Researcher: The target is a short-chain dehydrogenase with this sequence: MTRFIPLKSNNTDTPVLHIDSQAPLDFLFASADRRIRMARRLLECLDGADDSDVRYMANAALMLLSDGCDALDAVEKQVFRFVADGAAVRH

The starting minibinder is: SHIKSVKKKVKLAIKILDEIEEDAKKEDLDPAGMVSYLRLPAGVGLAVALLFLDPNVSKEKVKEEFGLTDEQVDYVVEKLEKIGLTFN

Predicted starting complex, target first:
Amino acid sequence: MTRFIPLKSNNTDTPVLHIDSQAPLDFLFASADRRIRMARRLLECLDGADDSDVRYMANAALMLLSDGCDALDAVEKQVFRFVADGAAVRH
Amino acid sequence: SHIKSVKKKVKLAIKILDEIEEDAKKEDLDPAGMVSYLRLPAGVGLAVALLFLDPNVSKEKVKEEFGLTDEQVDYVVEKLEKIGLTFN
């Protein structure tokens, strides 16, 4: 099955950026956590931002969150695979 | 304006993120549970950011684009509605 999964944030039929779905589970989770926390910090800045900049900042936060959620999807797939493989191996 | 309305509520929305993180620390979570708790702050951030871009954003859009379950979307929307951010 596909190891490198295209990021939804590519927003194109010819995706360039991919997530390594076989990366170690803790690295995938940390990558998601970092992006979600960075997006949080960006949203915290919107209160003081000029209204003309708000759209760019919101779009940047959406990109970080989309990439973070794609990493979480990869974590879930690894966790689901462990459960399924465990059930098959037991007997 | 819409942008100014959402800006006034950003600090309250960030407090919701803090509450979710504190609740996660109180749980003995397996990896699937940890993913669920991280998706909730992501969902809050996504919903707020989408509201800045489109005042008519629906909870279905929040759910569909970011892999949230119905229960997760309902949770996020309920928390944000309590602070005055509404969804279609």
């Amino acid at each position: 099955m596909t190891r490198f999964i295209p990021l939804k944030s590519n927003n194109t039929d010819t995706p360039v950026l991919h997530i390594d779905s076989q990366a170690p589970l803790d690295f995938l989770f940390a990558s998601a956590d970092r992006r979600i926390r960075m997006a949080r910090r960006l949203l915290e800045c919107l209160d003081g931002a000029d209204d003309s900049d708000v759209r760019y900042m919101a779009n940047a936060a959406l990109m970080l969150l989309s990439d973070g959620c794609d990493a979480l999807d990869a974590v879930e797939k690894q966790v689901f695979r462990f459960v399924a493989d465990g059930a098959a191996v037991r007997h | 304006s819409h942008i100014k309305s959402v800006k006034k509520k950003v600090k309250l929305a960030i407090k919701i993120l803090d509450e979710i993180e504190e609740d996660a620390k109180k749980e003995d979570l397996d990896p699937a549970g940890m993913v669920s708790y991280l998706r909730l702050p992501a969902g809050v951030g996504l919903a707020v950011a989408l509201l800045f871009l489109d005042p008519n954003v629906s909870k279905e859009k929040v759910k569909e684009e970011f892999g949230l379950t119905d229960e997760q979307v309902d949770y996020v929307v309920e928390k944000l509605e309590k602070i005055g951010l509404t969804f279609n």

Modeller: The structures and binding outcomes here are all computed predictions, and none comes from a measurement.

Researcher: With the starting design as the baseline, does the binder swap L53Y improve binding?

Modeller: No, predicted binding declines. Leu53, on the binder's second helix, rests against the target's Arg55, Ala58, Asn59 and Leu62. With tyrosine there, the complex cannot be modelled with confidence. The larger ring may not fit a site that suits leucine, and the baseline stays.

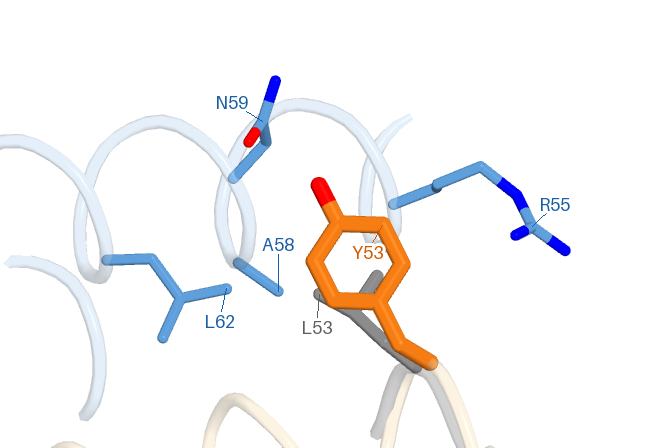
L53Y beside target Arg55, Ala58, Asn59 and Leu62, with the old side chain gray, the new one orange and target residues blue. Throughout, dashed lines are the polar contacts of just the one model drawn; some don't hold up in repeat predictions, and the text doesn't count them.

Researcher: After K7R, how well does the binder bind?

Modeller: About as well as before, by prediction. Lys7, on the binder's first helix, forms a salt bridge with target Asp51 and a hydrogen bond to the backbone of target Ala49. Arginine keeps both and adds a hydrogen bond to the backbone of target Leu46, while binder Ile3 loses touch with target Val54. Either positive side chain seems to serve, and lysine stays.

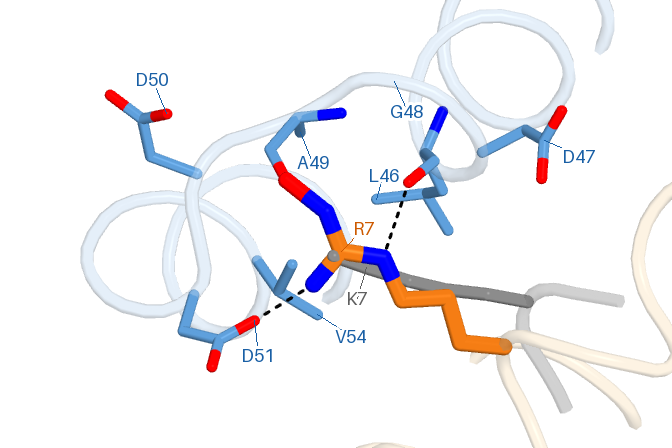
K7R with target Leu46, Ala49, Asp51 and Val54.

Researcher: How does binding shift, if at all, with A32L?

Modeller: It is predicted to shift upward. Ala32, on the binder's second helix, only grazes target Val79. Leucine reaches far enough to lie against both Val79 and target Glu76. The added nonpolar contact probably outweighs a lost salt bridge between binder Lys11 and target Asp47. This mutant becomes the baseline.

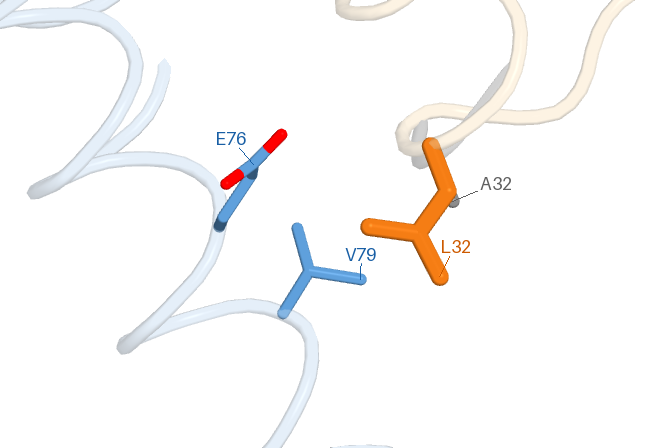
A32L with target Glu76 and Val79.

Researcher: Should the L38F/A42E mutant bind worse than the baseline?

Modeller: Yes, it is predicted to bind far worse. On the binder's second helix, Leu38 touches target Phe29, Asp33 and Leu72, and Ala42 touches target Ile36. The mutant has no reliable placement on the target. Burying a charge beside isoleucine could be costly, as could fitting in a rigid ring, but the two effects cannot be separated.

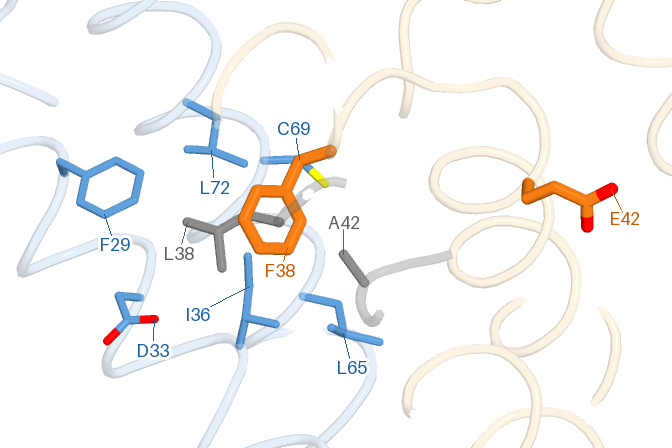
L38F/A42E among target Phe29, Asp33, Ile36 and Leu72.

Researcher: Is I3K/M34G likely to strengthen binding?

Modeller: No, it is expected to weaken it greatly. Binder Ile3, on the first helix, meets target Val54, and binder Met34, on the second, meets target Phe29. No trustworthy complex emerges for the mutant. Lysine puts a charge at a nonpolar contact, while glycine removes a side chain and tends to loosen helices. Either could contribute.

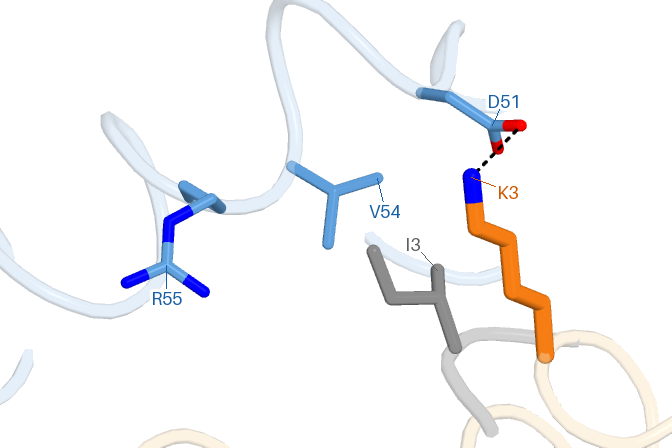
I3K near target Asp51, Val54 and Arg55.

Researcher: Assume I14K/D18Q is introduced. Is binding predicted to drop?

Modeller: Yes, it is predicted to drop. On the binder's first helix, Ile14 lies against target Arg40 and Glu44, and Asp18 forms a salt bridge with that arginine. Lys14 keeps only Glu44, and the uncharged Gln18 has no lasting partner. Binder Lys7 gains contact with target Leu46, but losing both holds on Arg40 probably matters more.

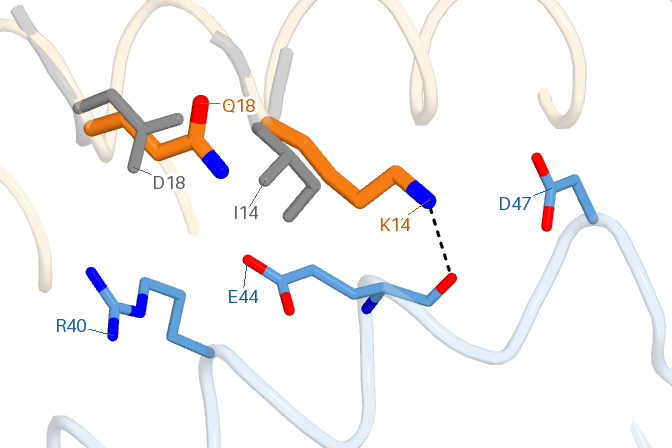
I14K/D18Q with target Arg40, Glu44 and Asp47.

Researcher: Compared with the baseline, does I3R/A42E improve binding?

Modeller: No, predicted binding declines steeply. Charged side chains replace the binder's nonpolar contacts with target Val54 and Ile36, and the bound arrangement becomes uncertain. Both mutants containing A42E fare badly, which casts suspicion on the glutamate, although neither tests it alone.

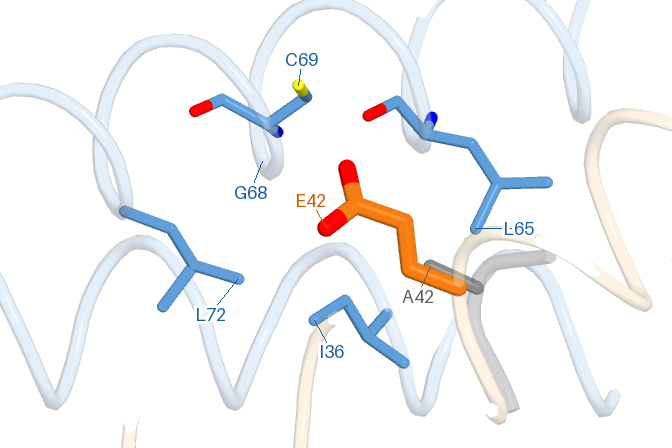
A42E among target Ile36, Leu65, Cys69 and Leu72.

Researcher: After G45I/L46M, how well does it bind?

Modeller: Far better than before, according to the prediction. Gly45, on the binder's second helix, scarcely reaches target Leu43 and Leu65. Isoleucine settles against both, as well as target Ala39 and Arg40. Next door, binder Leu46 touches target Leu65, whereas methionine touches Leu62. On the first helix, binder Val10 and Ile14 gain contact with target Leu43, and Val10 with target Asp47, though binder Pro31 leaves target Val79.

Filling the gap above glycine with a hydrophobic side chain is a plausible explanation, but the credit belongs to the pair. Both swaps join A32L in the baseline.

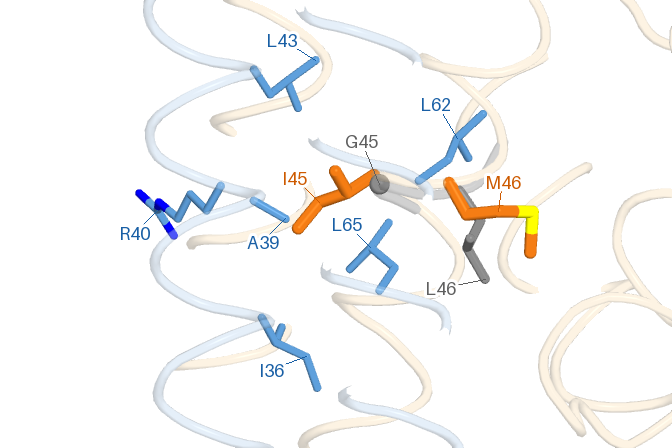
G45I/L46M with target Ala39, Arg40, Leu43, Leu62 and Leu65.

Researcher: Which way, if any, does I14L shift binding?

Modeller: Sharply downward, in the prediction. Binder Ile14 touches target Arg40, Leu43 and Glu44, and leucine loses Arg40. Binder Ile3, Val10 and Leu32 also lose contacts, and new salt bridges from binder Lys11 and Glu21 apparently do not compensate. The two side chains are the same size, so the position of the branch probably matters for the fit.

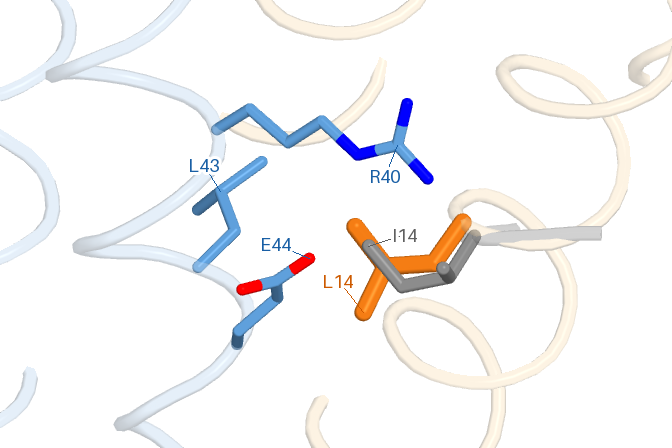
I14L with target Arg40, Leu43 and Glu44.

Researcher: Should E27K bind worse than the baseline?

Modeller: No, it is expected to bind about the same. Position 27 lies in a binder loop, where neither glutamate nor lysine keeps in touch with the target. That probably explains why reversing the charge matters so little. The swap is not kept.

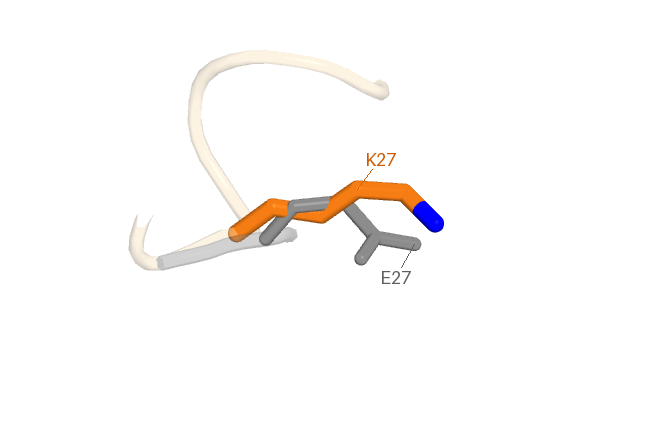
E27K, with no target residue close enough to be drawn.

Researcher: Is V48R likely to strengthen binding?

Modeller: No, predicted binding is much weaker. Val48, on the binder's second helix, sits against target Leu43, while arginine finds no stable partner. A salt bridge appears between binder Glu21 and target Arg37, but a long, charged side chain seems a poor substitute for valine beside leucine.

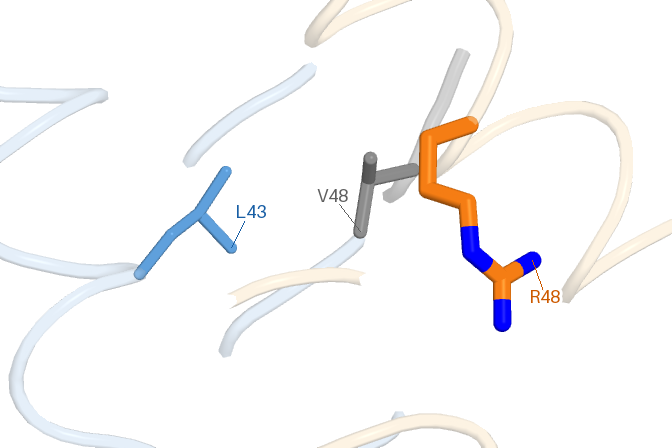
V48R beside target Leu43.

Researcher: Suppose I3N/K7S goes in. Is binding predicted to drop?

Modeller: No, it is predicted to stay level. Binder Ile3 touches target Asp51 and Val54, whereas asparagine hydrogen-bonds to Asp51. Serine gives up binder Lys7's contacts, including the Asp51 salt bridge, for hydrogen bonds to target Asp47 and the backbone of target Gly48. Binder Glu21 also pairs with target Arg37. The new polar contacts seem to offset the losses, and the baseline is unchanged.

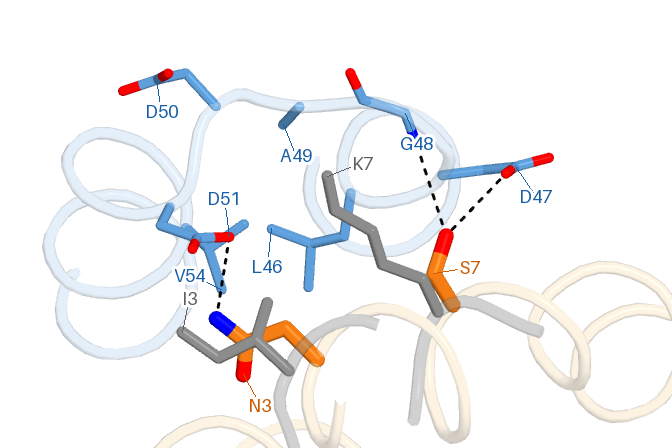
I3N/K7S with target Asp47, Gly48, Ala49, Asp51 and Val54.

Researcher: Does M34L/A49G improve on the baseline's binding?

Modeller: No, computed binding falls a long way. On the binder's second helix, Met34 meets target Phe29, and Ala49 nestles against target Ala58 and Leu62. The mutant cannot be placed confidently, so its contacts are unknown. Glycine may cost both packing and helix stability, and leucine may suit Phe29 less well than flexible methionine, but neither swap is isolated.

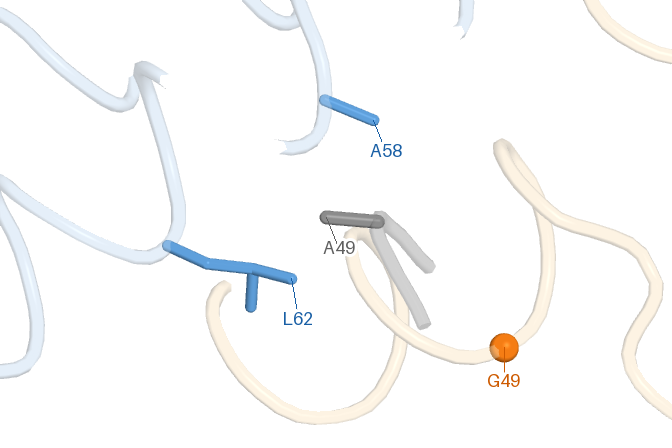
A49G laid onto the earlier design's pose, with target Ala58 and Leu62.

Researcher: How well does it bind after V35M/L50I?

Modeller: Much less well, by prediction. Both sites are on the binder's second helix. Val35 touches target Leu72, Val75 and Glu76; methionine keeps only Val75 and reaches target Phe29. Position 50 touches target Leu62 with either side chain. Elsewhere, some packing against target Asp47 and Glu76 disappears as salt bridges form. The contacts change more at position 35, but L50I may share responsibility.

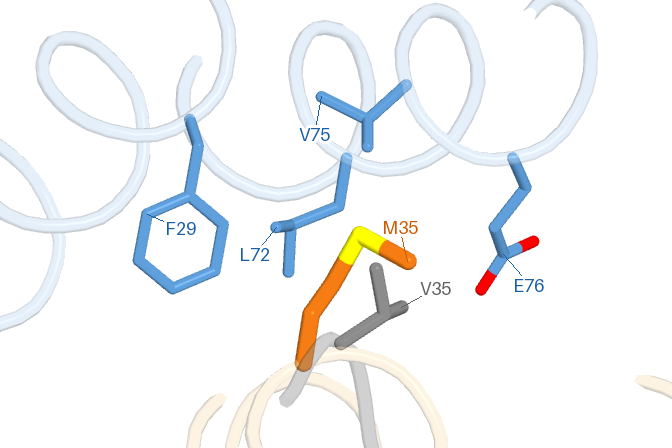
V35M with target Phe29, Leu72, Val75 and Glu76.

Researcher: Does binding shift with A42Y?

Modeller: It is predicted to shift far downward. Binder Ala42 touches only target Ile36. Tyrosine adds target Leu65, Gly68, Cys69 and Leu72, plus a hydrogen bond to the backbone of target Ala32. Yet binder Val10, Leu32 and Val35 lose their respective contacts with target Asp47, Glu76 and Leu72. The ring may gain its local contacts at the expense of the wider fit. Together with the A42E mutants, this suggests the position suits a small side chain.

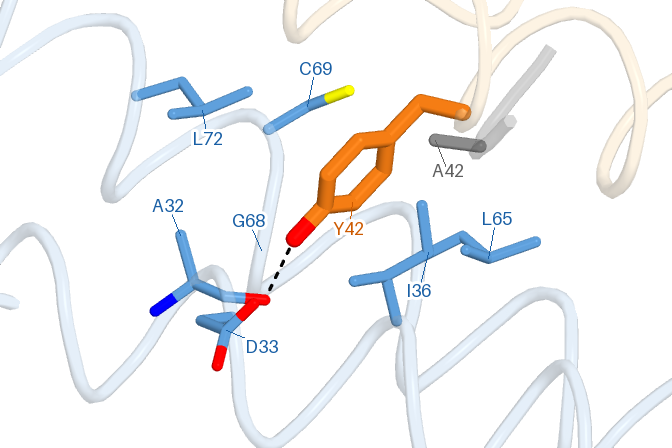
A42Y among target Ala32, Ile36, Leu65, Gly68, Cys69 and Leu72.

Researcher: Should L38K bind worse than the baseline?

Modeller: No, predicted binding is about the same. Lysine preserves binder Leu38's contacts with target Phe29, Asp33 and Leu72, presumably through its hydrocarbon stem. It adds a salt bridge with Asp33 but also sits near the target's positive Arg37, so attraction and repulsion may cancel. Leucine stays.

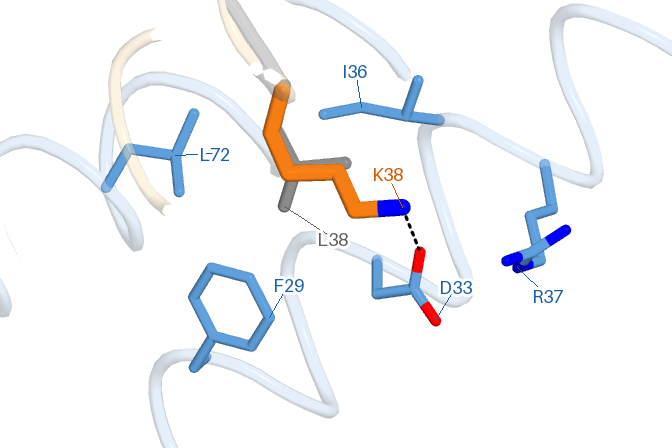
L38K with target Phe29, Asp33, Arg37 and Leu72.

Researcher: Is L38Q likely to strengthen binding?

Modeller: No, it is predicted to be neutral. Glutamine holds on to target Asp33 and Leu72 but loses Phe29, while binder Glu21 gains a salt bridge with target Arg37. This partly polar site appears to accept flexible side chains of differing chemistry. The baseline again keeps leucine.

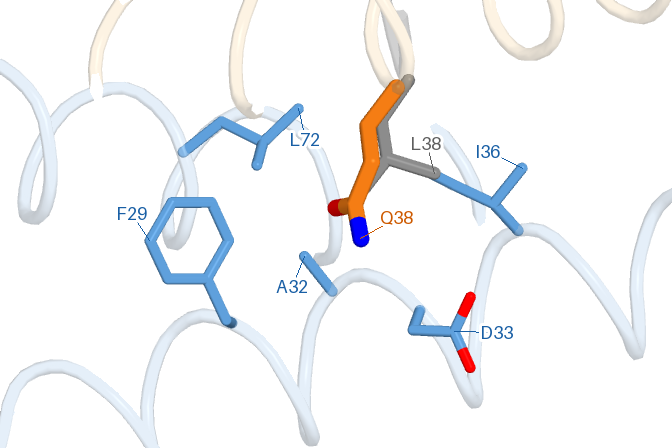
L38Q with target Phe29, Asp33 and Leu72.

Researcher: If A49I is introduced, is binding predicted to drop?

Modeller: Yes, a large drop is predicted. Binder Ala49 fits against target Ala58 and Leu62; isoleucine keeps Ala58 but trades Leu62 for target Leu43. Some contacts form elsewhere, yet binder Ile45, one helical turn away, loses target Ala39 and Arg40. The extra bulk probably disturbs its neighbour's fit.

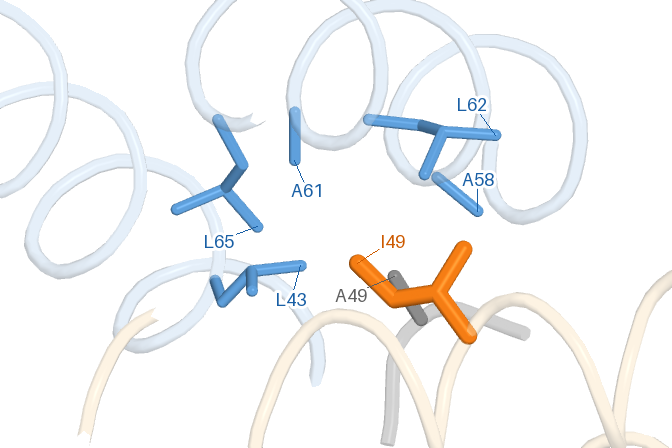
A49I with target Leu43, Ala58 and Leu62.

Researcher: Against the baseline, does I45L/L53D improve binding?

Modeller: No, modelled binding declines greatly. Leucine at binder position 45 keeps target Arg40, Leu43 and Leu65 but loses Ala39. Aspartate replaces binder Leu53's packing against target Arg55, Ala58 and Asn59 with a salt bridge to Arg55. Binder Ile14 and Val48 also come away from target Leu43. Charge pairing probably cannot repay the lost packing, though each swap's share is unknown.

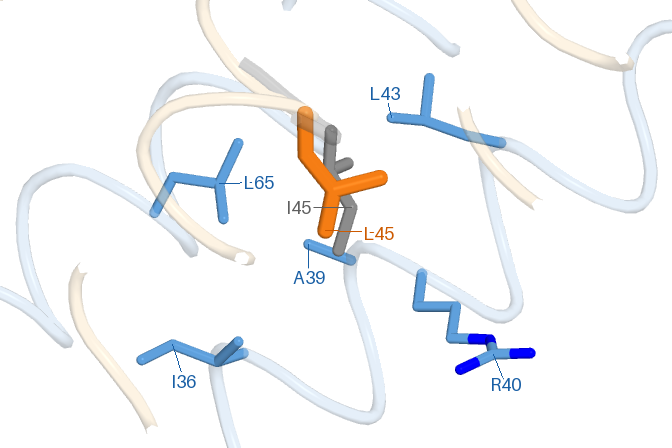
I45L with target Ala39, Arg40, Leu43 and Leu65.

Researcher: Which design is best overall?

Modeller: The A32L/G45I/L46M mutant, which has a confidently modelled interface and is predicted to bind far better than the start. Its sequence is: SHIKSVKKKVKLAIKILDEIEEDAKKEDLDPLGMVSYLRLPAGVIMAVALLFLDPNVSKEKVKEEFGLTDEQVDYVVEKLEKIGLTFN

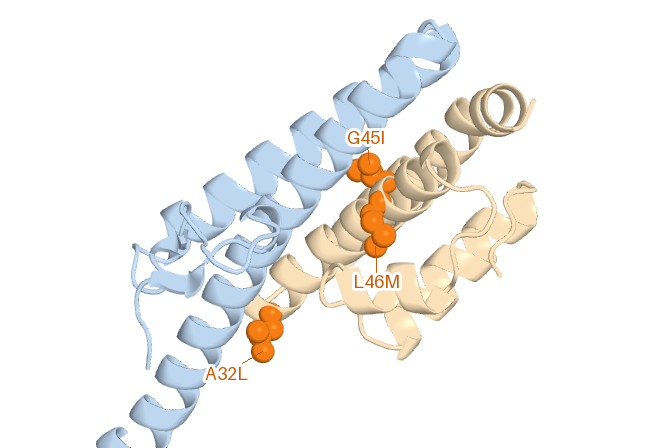
The whole complex, with the target pale blue, the binder pale orange and the A32L/G45I/L46M side chains as orange spheres.

Researcher: What does this target want from a binder?

Modeller: The predictions favor closely fitted hydrophobic side chains along the binder's second helix. Leu32 reaches target Val79, the Ile45 and Met46 pair covers target Leu43, Leu62 and Leu65, Val48 adds to the cover on Leu43, and Leu53 lies by target Ala58. Alanine is favored at binder positions 42 and 49, where space appears tight. Binder Met34 and Val35 look worth keeping, though that evidence comes from paired swaps.

On the first helix, the predictions favor Ile14 against target Arg40, probably helped by binder Asp18's salt bridge. Binder Arg39 pairs with target Asp73 and Glu76, and binder Phe52 and Phe66 add packing, but no mutant tests them. There is more freedom at binder positions 3, 7, 27 and 38, which accept some polar alternatives.

The things to avoid are bulk at 42 or 49, arginine at 48, tyrosine at 53, and even the modest change to leucine at 14. Across these mutants, the predictions favor preserving snug packing over trading it for extra salt bridges.